# Fitting a nanobody to the helices and strands of a FeoA-like domain

How does a binder grip a surface that mixes greasy side chains, charged arginines and the bare edge of a strand? Each calls for different chemistry, all within a small space. That was the problem posed by this ferrous iron transporter FeoA-like domain-containing protein, from unclassified Verrucomicrobiota.

The target sequence: MKRSNKETCCASAARRRLNELPSGSRGVVHHIETAETALHRLMAMGLCVGREIKVVRQGNPLILGLLGARIGVSSRLAHHVVVQPSCCGSTRDCQS

The starting binder, a 126-residue nanobody: EVQLVESGGGLVQPGGSLRLSCAASGRTSSIQAMAWFRQAPGQEREFVAGIIVSDGETLYADSVRGRFTNSRDNSKNTLYLQMNSLRAEDTAVYYCAADEMFIVDEWERASGFDYWGQGTLVTVSS

Every structure and binding outcome here came from computation, and none was measured. Numbering runs sequentially along each chain, without an antibody scheme. A script chose the swaps, and each mutant was built on and compared with the best design so far, called the reference.

## 1. Glu100 to Asp

Glu100, in the binder's CDR3 loop, paired backbones with target Ser74, formed a salt bridge with Arg76 and rested against Leu77. The Asp mutant ranked far lower and could not be placed reliably. Asp keeps the charge but is one carbon shorter, so reach probably mattered.

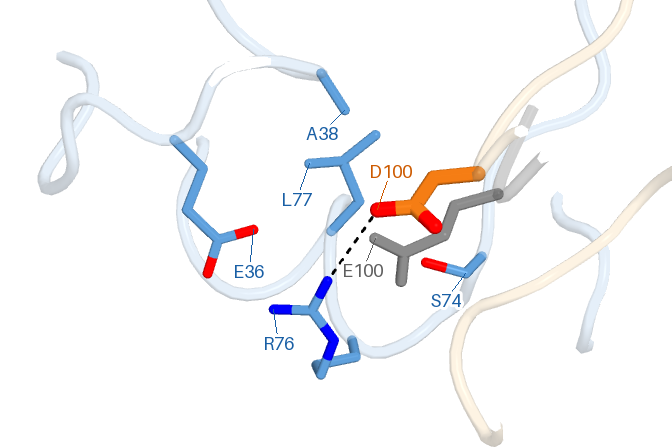
Glu100 to Asp near target Ser74, Arg76 and Leu77, with the old side chain gray, the new one orange and target residues blue. Each close-up shows one of several predicted models, with close polar atoms joined by dashes; a bond that most other predictions lack is treated as absent in the text.

## 2. Phe102 to Ile

Phe102, also in CDR3, lay against target Pro61 and Gly72 and hydrogen-bonded to the Gly72 backbone. Ile was predicted to diminish binding, and the pose became uncertain. A flat ring may cover the surface over a glycine better than a branched chain can.

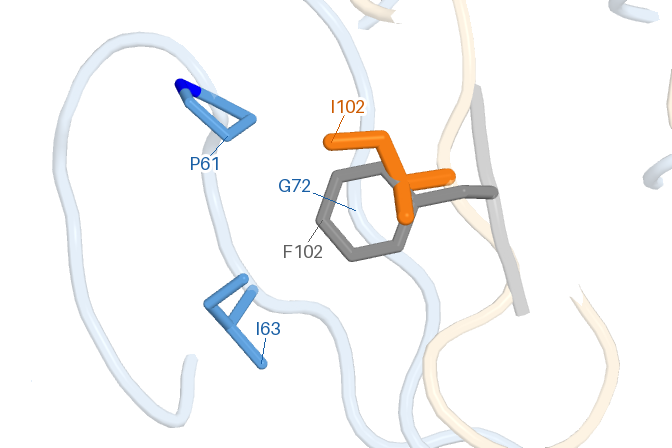
Phe102 to Ile beside target Pro61, Ile63 and Gly72.

## 3. Gly112 to Leu

Gly112, late in CDR3, only grazed the target's helical Arg41. With Leu there, the mutant ranked far higher and became the reference. Its backbone now hydrogen-bonded to Arg41, while binder Met101 shifted from Arg41 to Ala38. Replacing a flexible glycine may have steadied the loop.

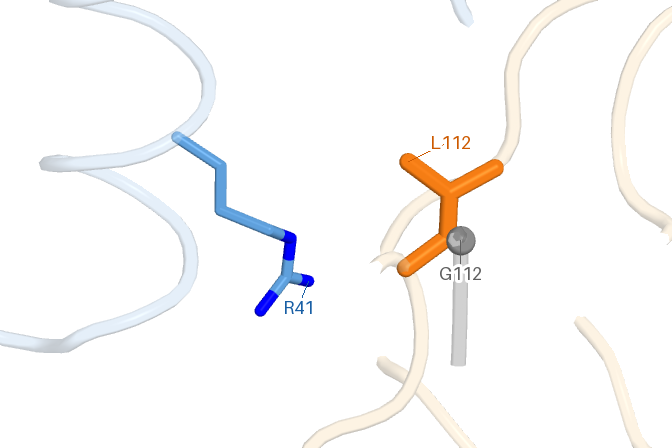
Gly112 to Leu next to target Arg41.

## 4. Met101 to Phe and Phe102 to Trp

Met101 sat against target Ala38 and Leu42, and Phe102 against Pro61 and Gly72. Enlarging both was computed to be strongly unfavorable. No dependable pose emerged, and the pairing hid each swap's share of the loss.

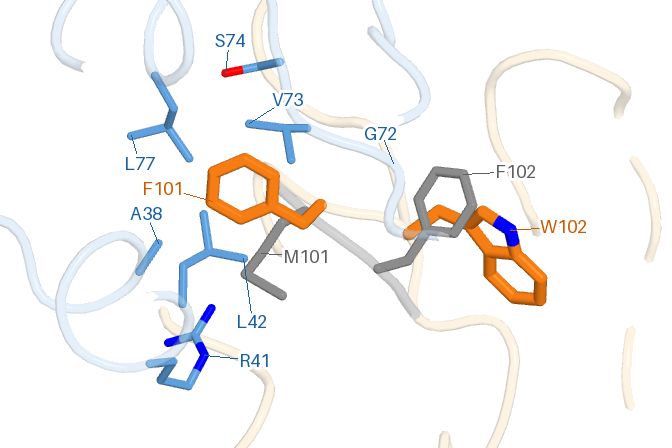
Met101 to Phe and Phe102 to Trp, overlaid on the reference pose near target Ala38, Leu42 and Gly72.

## 5. Phe102 to Trp

Here only the ring over target Pro61 and Gly72 changed. The mutant was expected to be a much weaker binder, with no trustworthy placement. Trp alone was thus enough for a large loss in this loop, perhaps because the bigger ring was hard to seat.

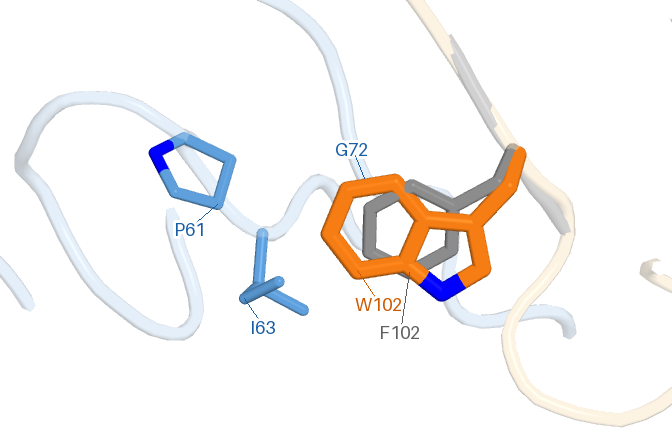
Phe102 to Trp with target Pro61, Ile63 and Gly72.

## 6. Ile103 to Arg and Phe113 to Tyr

In CDR3, Ile103 leaned on target Met45, while Phe113 brushed Arg41. Together the swaps ranked far lower. Arg103 still reached Met45, but Tyr113 made no lasting contact and binder Asp114 left target Thr37. Adding positive charge near an arginine-rich surface may have hurt, though neither swap was isolated.

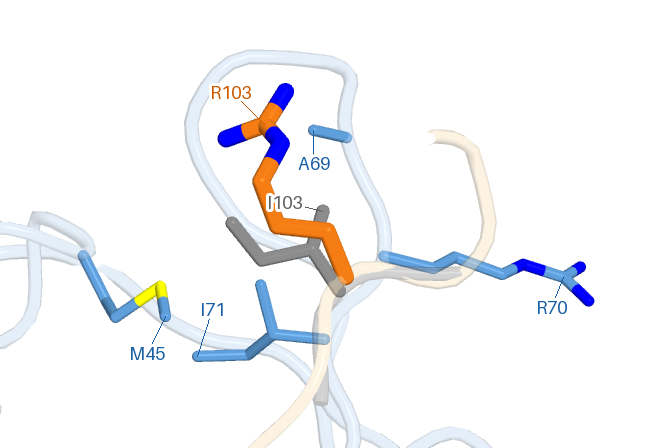
Ile103 to Arg near target Met45, Arg70 and Ile71.

## 7. Gln32 to Met

Gln32, in CDR1, hydrogen-bonded to target Asn60 and nestled against Pro61 and Ser74. Met was expected to reduce affinity. It kept those neighbors and added Val73, but lost the hydrogen bond, suggesting that extra greasy contact could not replace the amide.

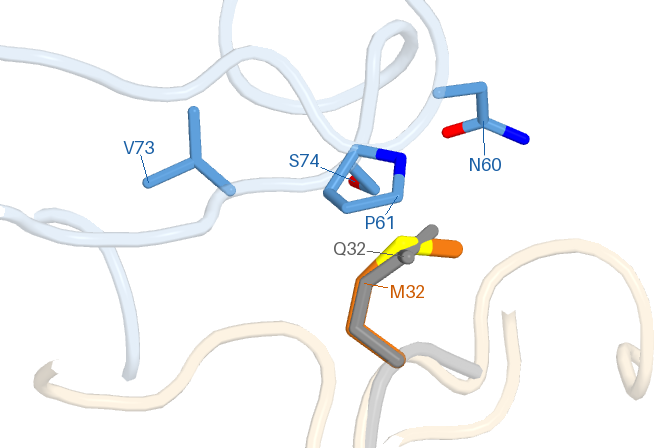
Gln32 to Met among target Asn60, Pro61, Val73 and Ser74.

## 8. Met101 to Phe

The side chain touching target Ala38 and Leu42 was now swapped by itself. This mutant ranked lower, even though Phe also reached target Arg41, Met45, Ile71 and Val73. Flexible Met may fit between helix and strand more comfortably than a rigid ring.

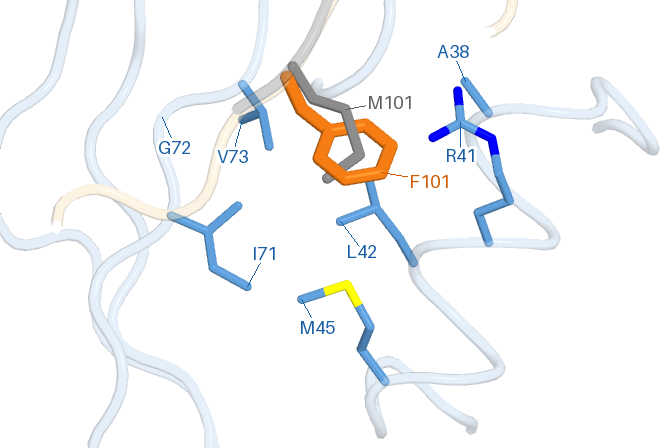
Met101 to Phe amid target Ala38, Leu42, Met45 and Val73.

## 9. Gln32 to Ser

This swap shortened the side chain bonded to target Asn60. It was predicted to diminish binding sharply. Ser touched Pro61 and bonded to the Ser74 backbone instead, while binder Ser54 in CDR2 lost Pro61. Like Met, it missed Asn60, and its small size probably cost packing too.

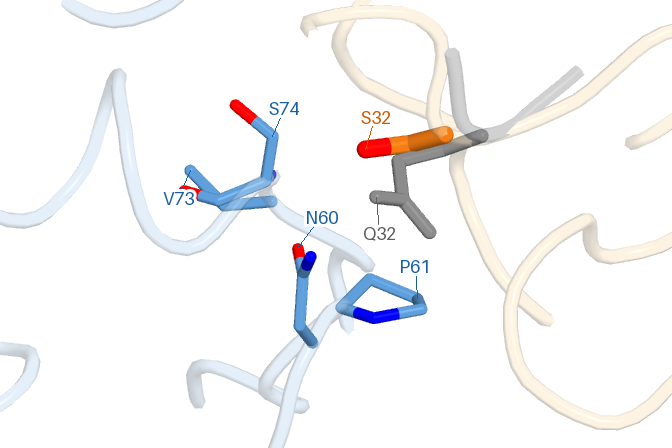
Gln32 to Ser near target Asn60, Pro61 and Ser74.

## 10. Phe102 to Trp and Ala110 to Pro

Phe102 covered target Pro61 and Gly72, whereas Ala110 in CDR3 had no regular partner. The double mutant ranked far lower, and its pose was unresolved. Trp had already done this alone, so little could be learned about Pro.

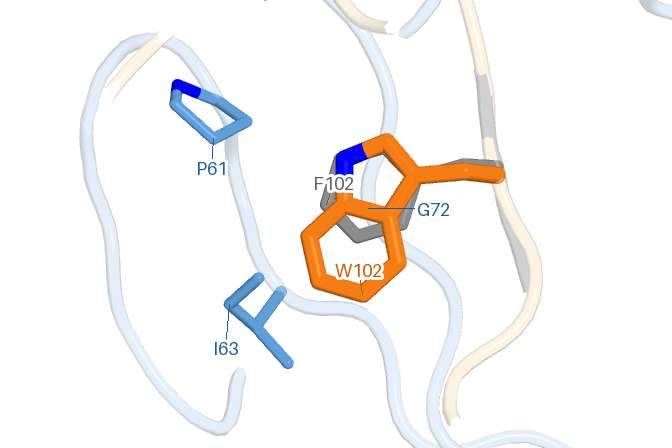
Phe102 to Trp against target Pro61, Ile63 and Gly72.

## 11. Arg27 to Lys

Arg27, in CDR1, lay against target Arg76 despite their matching charges. Lys was computed to be highly unfavorable and held no steady contact. Arginines can stack their flat guanidinium groups, which may explain why keeping the charge was not enough.

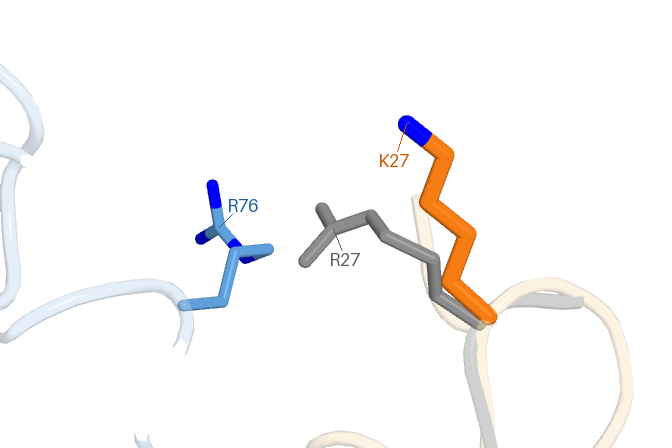
Arg27 to Lys beside target Arg76.

## 12. Met101 to Phe and Leu112 to Ser

Met101 touched target Ala38 and Leu42, and the Leu112 backbone bonded to Arg41. The pair was expected to reduce affinity. Ser kept that bond, and Phe spread across helix and strand as before. Since Phe alone also ranked lower, the effect of Ser remained unclear.

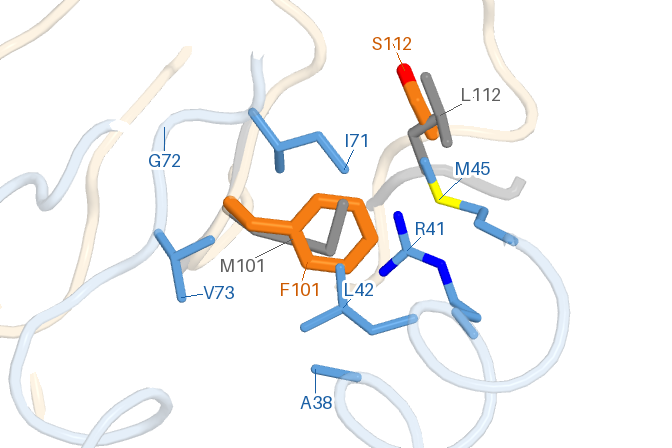
Met101 to Phe and Leu112 to Ser around target Ala38, Arg41 and Leu42.

## 13. Met101 to Tyr

A hydroxyl-bearing ring replaced the Met against target Ala38 and Leu42. The mutant ranked far lower. Tyr added target Met45, Ile71 and Val73, but binder Asp99 lost its salt bridge to Arg41, and binder Ser29 and Ser54 lost contacts too. A polar tip in this greasy spot probably compounded the ring's awkward fit.

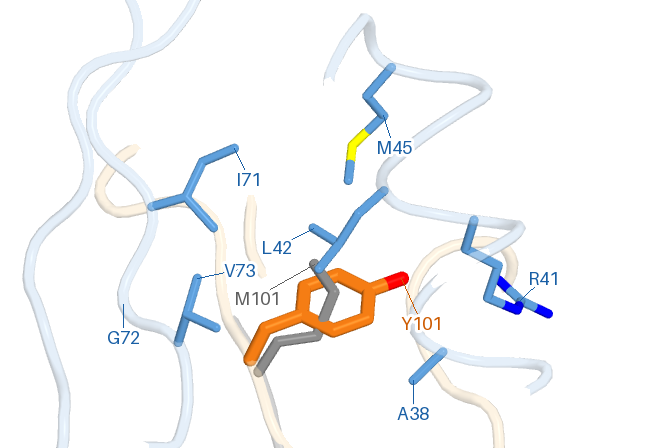
Met101 to Tyr among target Leu42, Met45, Ile71 and Val73.

## 14. Leu112 to Val

Leu112 engaged target Arg41 through its backbone. With Val, the design was expected to be a weaker binder. Val kept the bond and even pressed against Arg41, but binder Glu100 lost a hydrogen bond to target Ser74. Branching close to the backbone may have nudged the loop.

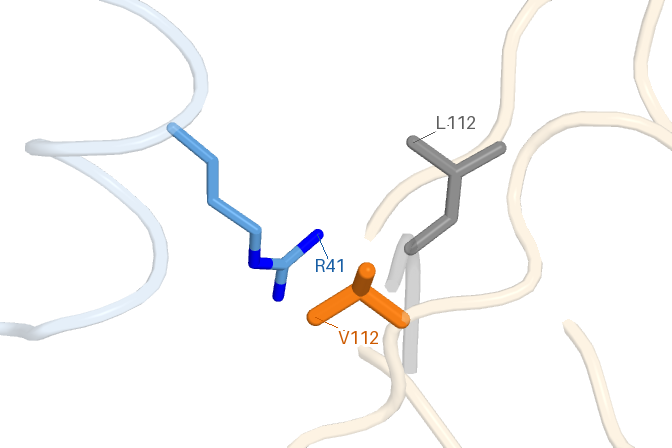
Leu112 to Val at target Arg41.

## 15. Ser30 to Ala

Ser30, in CDR1, made only glancing contact with target Ser74 and Arg76. Removing its hydroxyl was predicted to diminish binding greatly. Ala grazed the same residues, so local contacts did not explain the drop. Binder Ser29 lost target Asn60 and binder Ser54 lost Pro61, hinting that the hydroxyl supported loop shape.

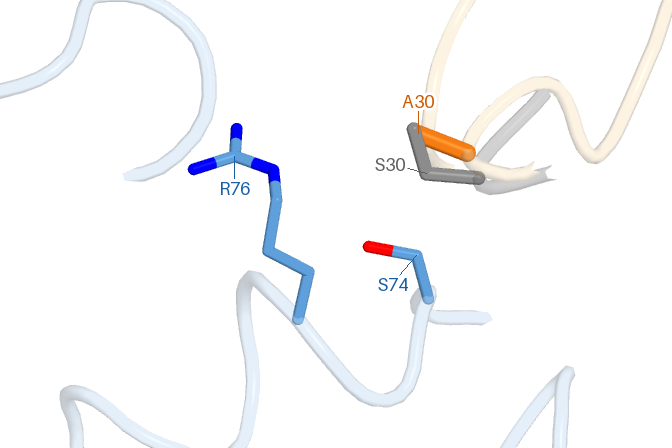
Ser30 to Ala near target Ser74 and Arg76.

## 16. Asp99 to Asn

Asp99, in CDR3, formed a salt bridge with target Arg41. The Asn mutant ranked far lower. Asn found no stable partner, and the backbone bond to Arg41 passed from binder Leu112 to Ser111. Since Asn is nearly the same shape as Asp, the missing charge was the likely cause.

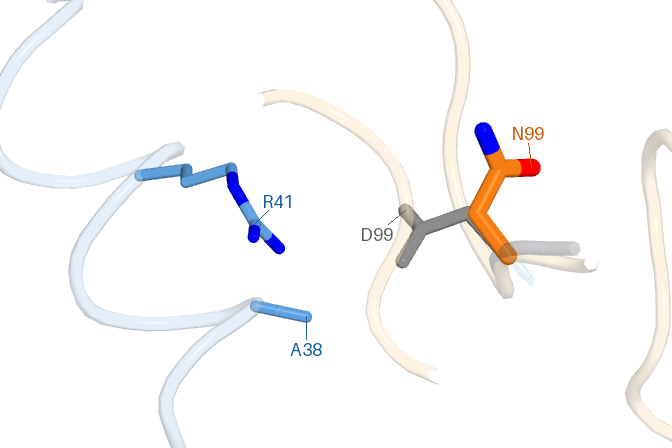
Asp99 to Asn by target Ala38 and Arg41.

## 17. Arg27 to Pro

This swap removed the arginine resting on target Arg76 and constrained the backbone. It was computed to be very unfavorable. Pro, like Lys, lost the contact, suggesting that the arginine pairing was worth more than relief from charge repulsion.

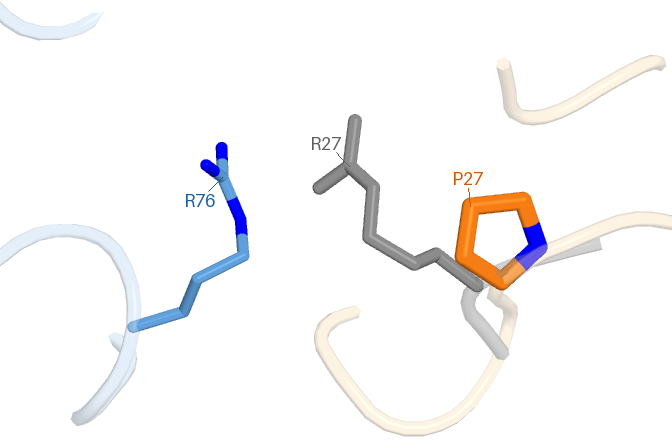
Arg27 to Pro near target Arg76.

## 18. Phe102 to Trp and Val104 to Glu

Phe102 lay over target Pro61 and Gly72, while Val104 in CDR3 touched Arg70 and paired with its backbone. The combination was predicted to boost binding and became the reference. Both backbone pairings survived, Trp traded Pro61 for Ile63 and Ile71, and binder Ile103 also reached Ile71.

Trp without Glu had ranked far lower, so Glu changed how the loop fared with that ring. Attraction to target Arg70 may have helped seat it, although no salt bridge appeared. Glu was never tried alone.

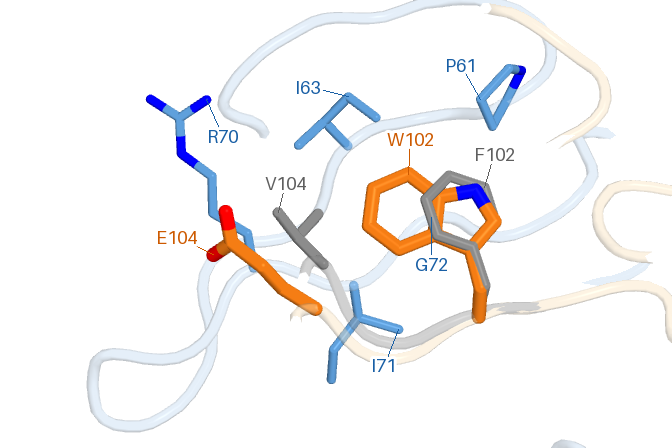
Phe102 to Trp and Val104 to Glu along target Ile63, Arg70, Ile71 and Gly72.

## 19. Met101 to Phe

In the new reference, Met101 touched target Ala38, Leu42 and Val73. The Phe mutant ranked lower. It kept those contacts and added Arg41, so once more the likely problem was fit, with extra contact failing to compensate.

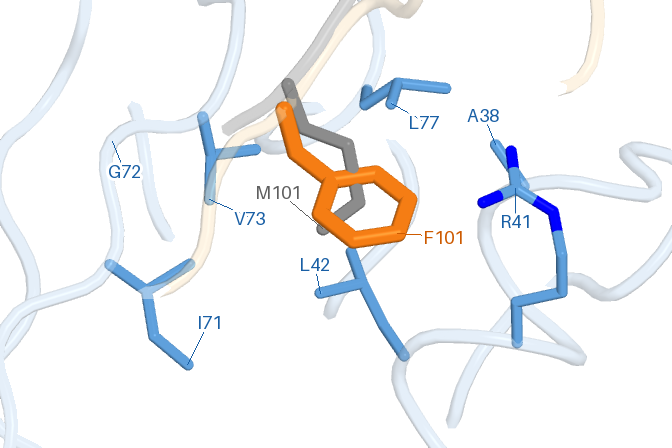
Met101 to Phe near target Ala38, Arg41, Leu42 and Val73.

## What this target wants

The best design was mutant 18, carrying Gly112 to Leu, Phe102 to Trp and Val104 to Glu. It ranked far higher than the start, with a confidently modelled interface.

Its sequence: EVQLVESGGGLVQPGGSLRLSCAASGRTSSIQAMAWFRQAPGQEREFVAGIIVSDGETLYADSVRGRFTNSRDNSKNTLYLQMNSLRAEDTAVYYCAADEMWIEDEWERASLFDYWGQGTLVTVSS

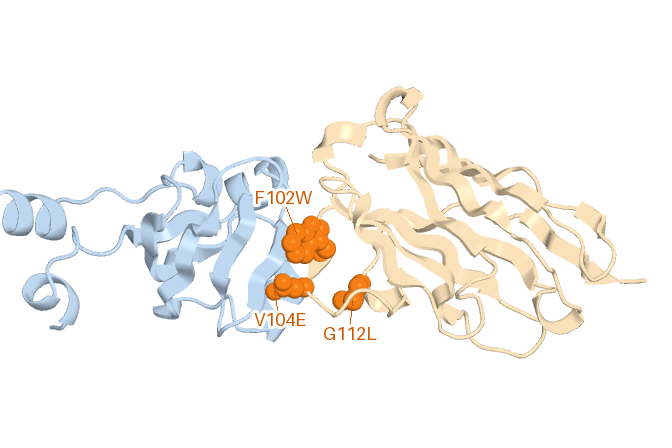
The final complex, with the target pale blue, the binder pale orange and the changed side chains as orange spheres.

The predictions favored a CDR3 that ran along the target's strand edge, with binder positions 100, 102 and 104 pairing backbones with target Ser74, Gly72 and Arg70. Acids met the target's arginines: Asp99 and Asp114 at Arg41, and the longer Glu100 at Arg76. Flexible Met101 and hydrophobic Ile103 covered the greasy patch, while Leu was the preferred residue at 112. Position 102 favored an aromatic ring, with Trp paying off only alongside Glu104.

In CDR1, the predictions favored Arg27 against target Arg76, a hydroxyl at position 30, and the Gln32 amide reaching target Asn60. They argued against rings at binder position 101, shortening Glu100, neutralizing Asp99, and assuming that a similar side chain or a larger contact patch would be an improvement.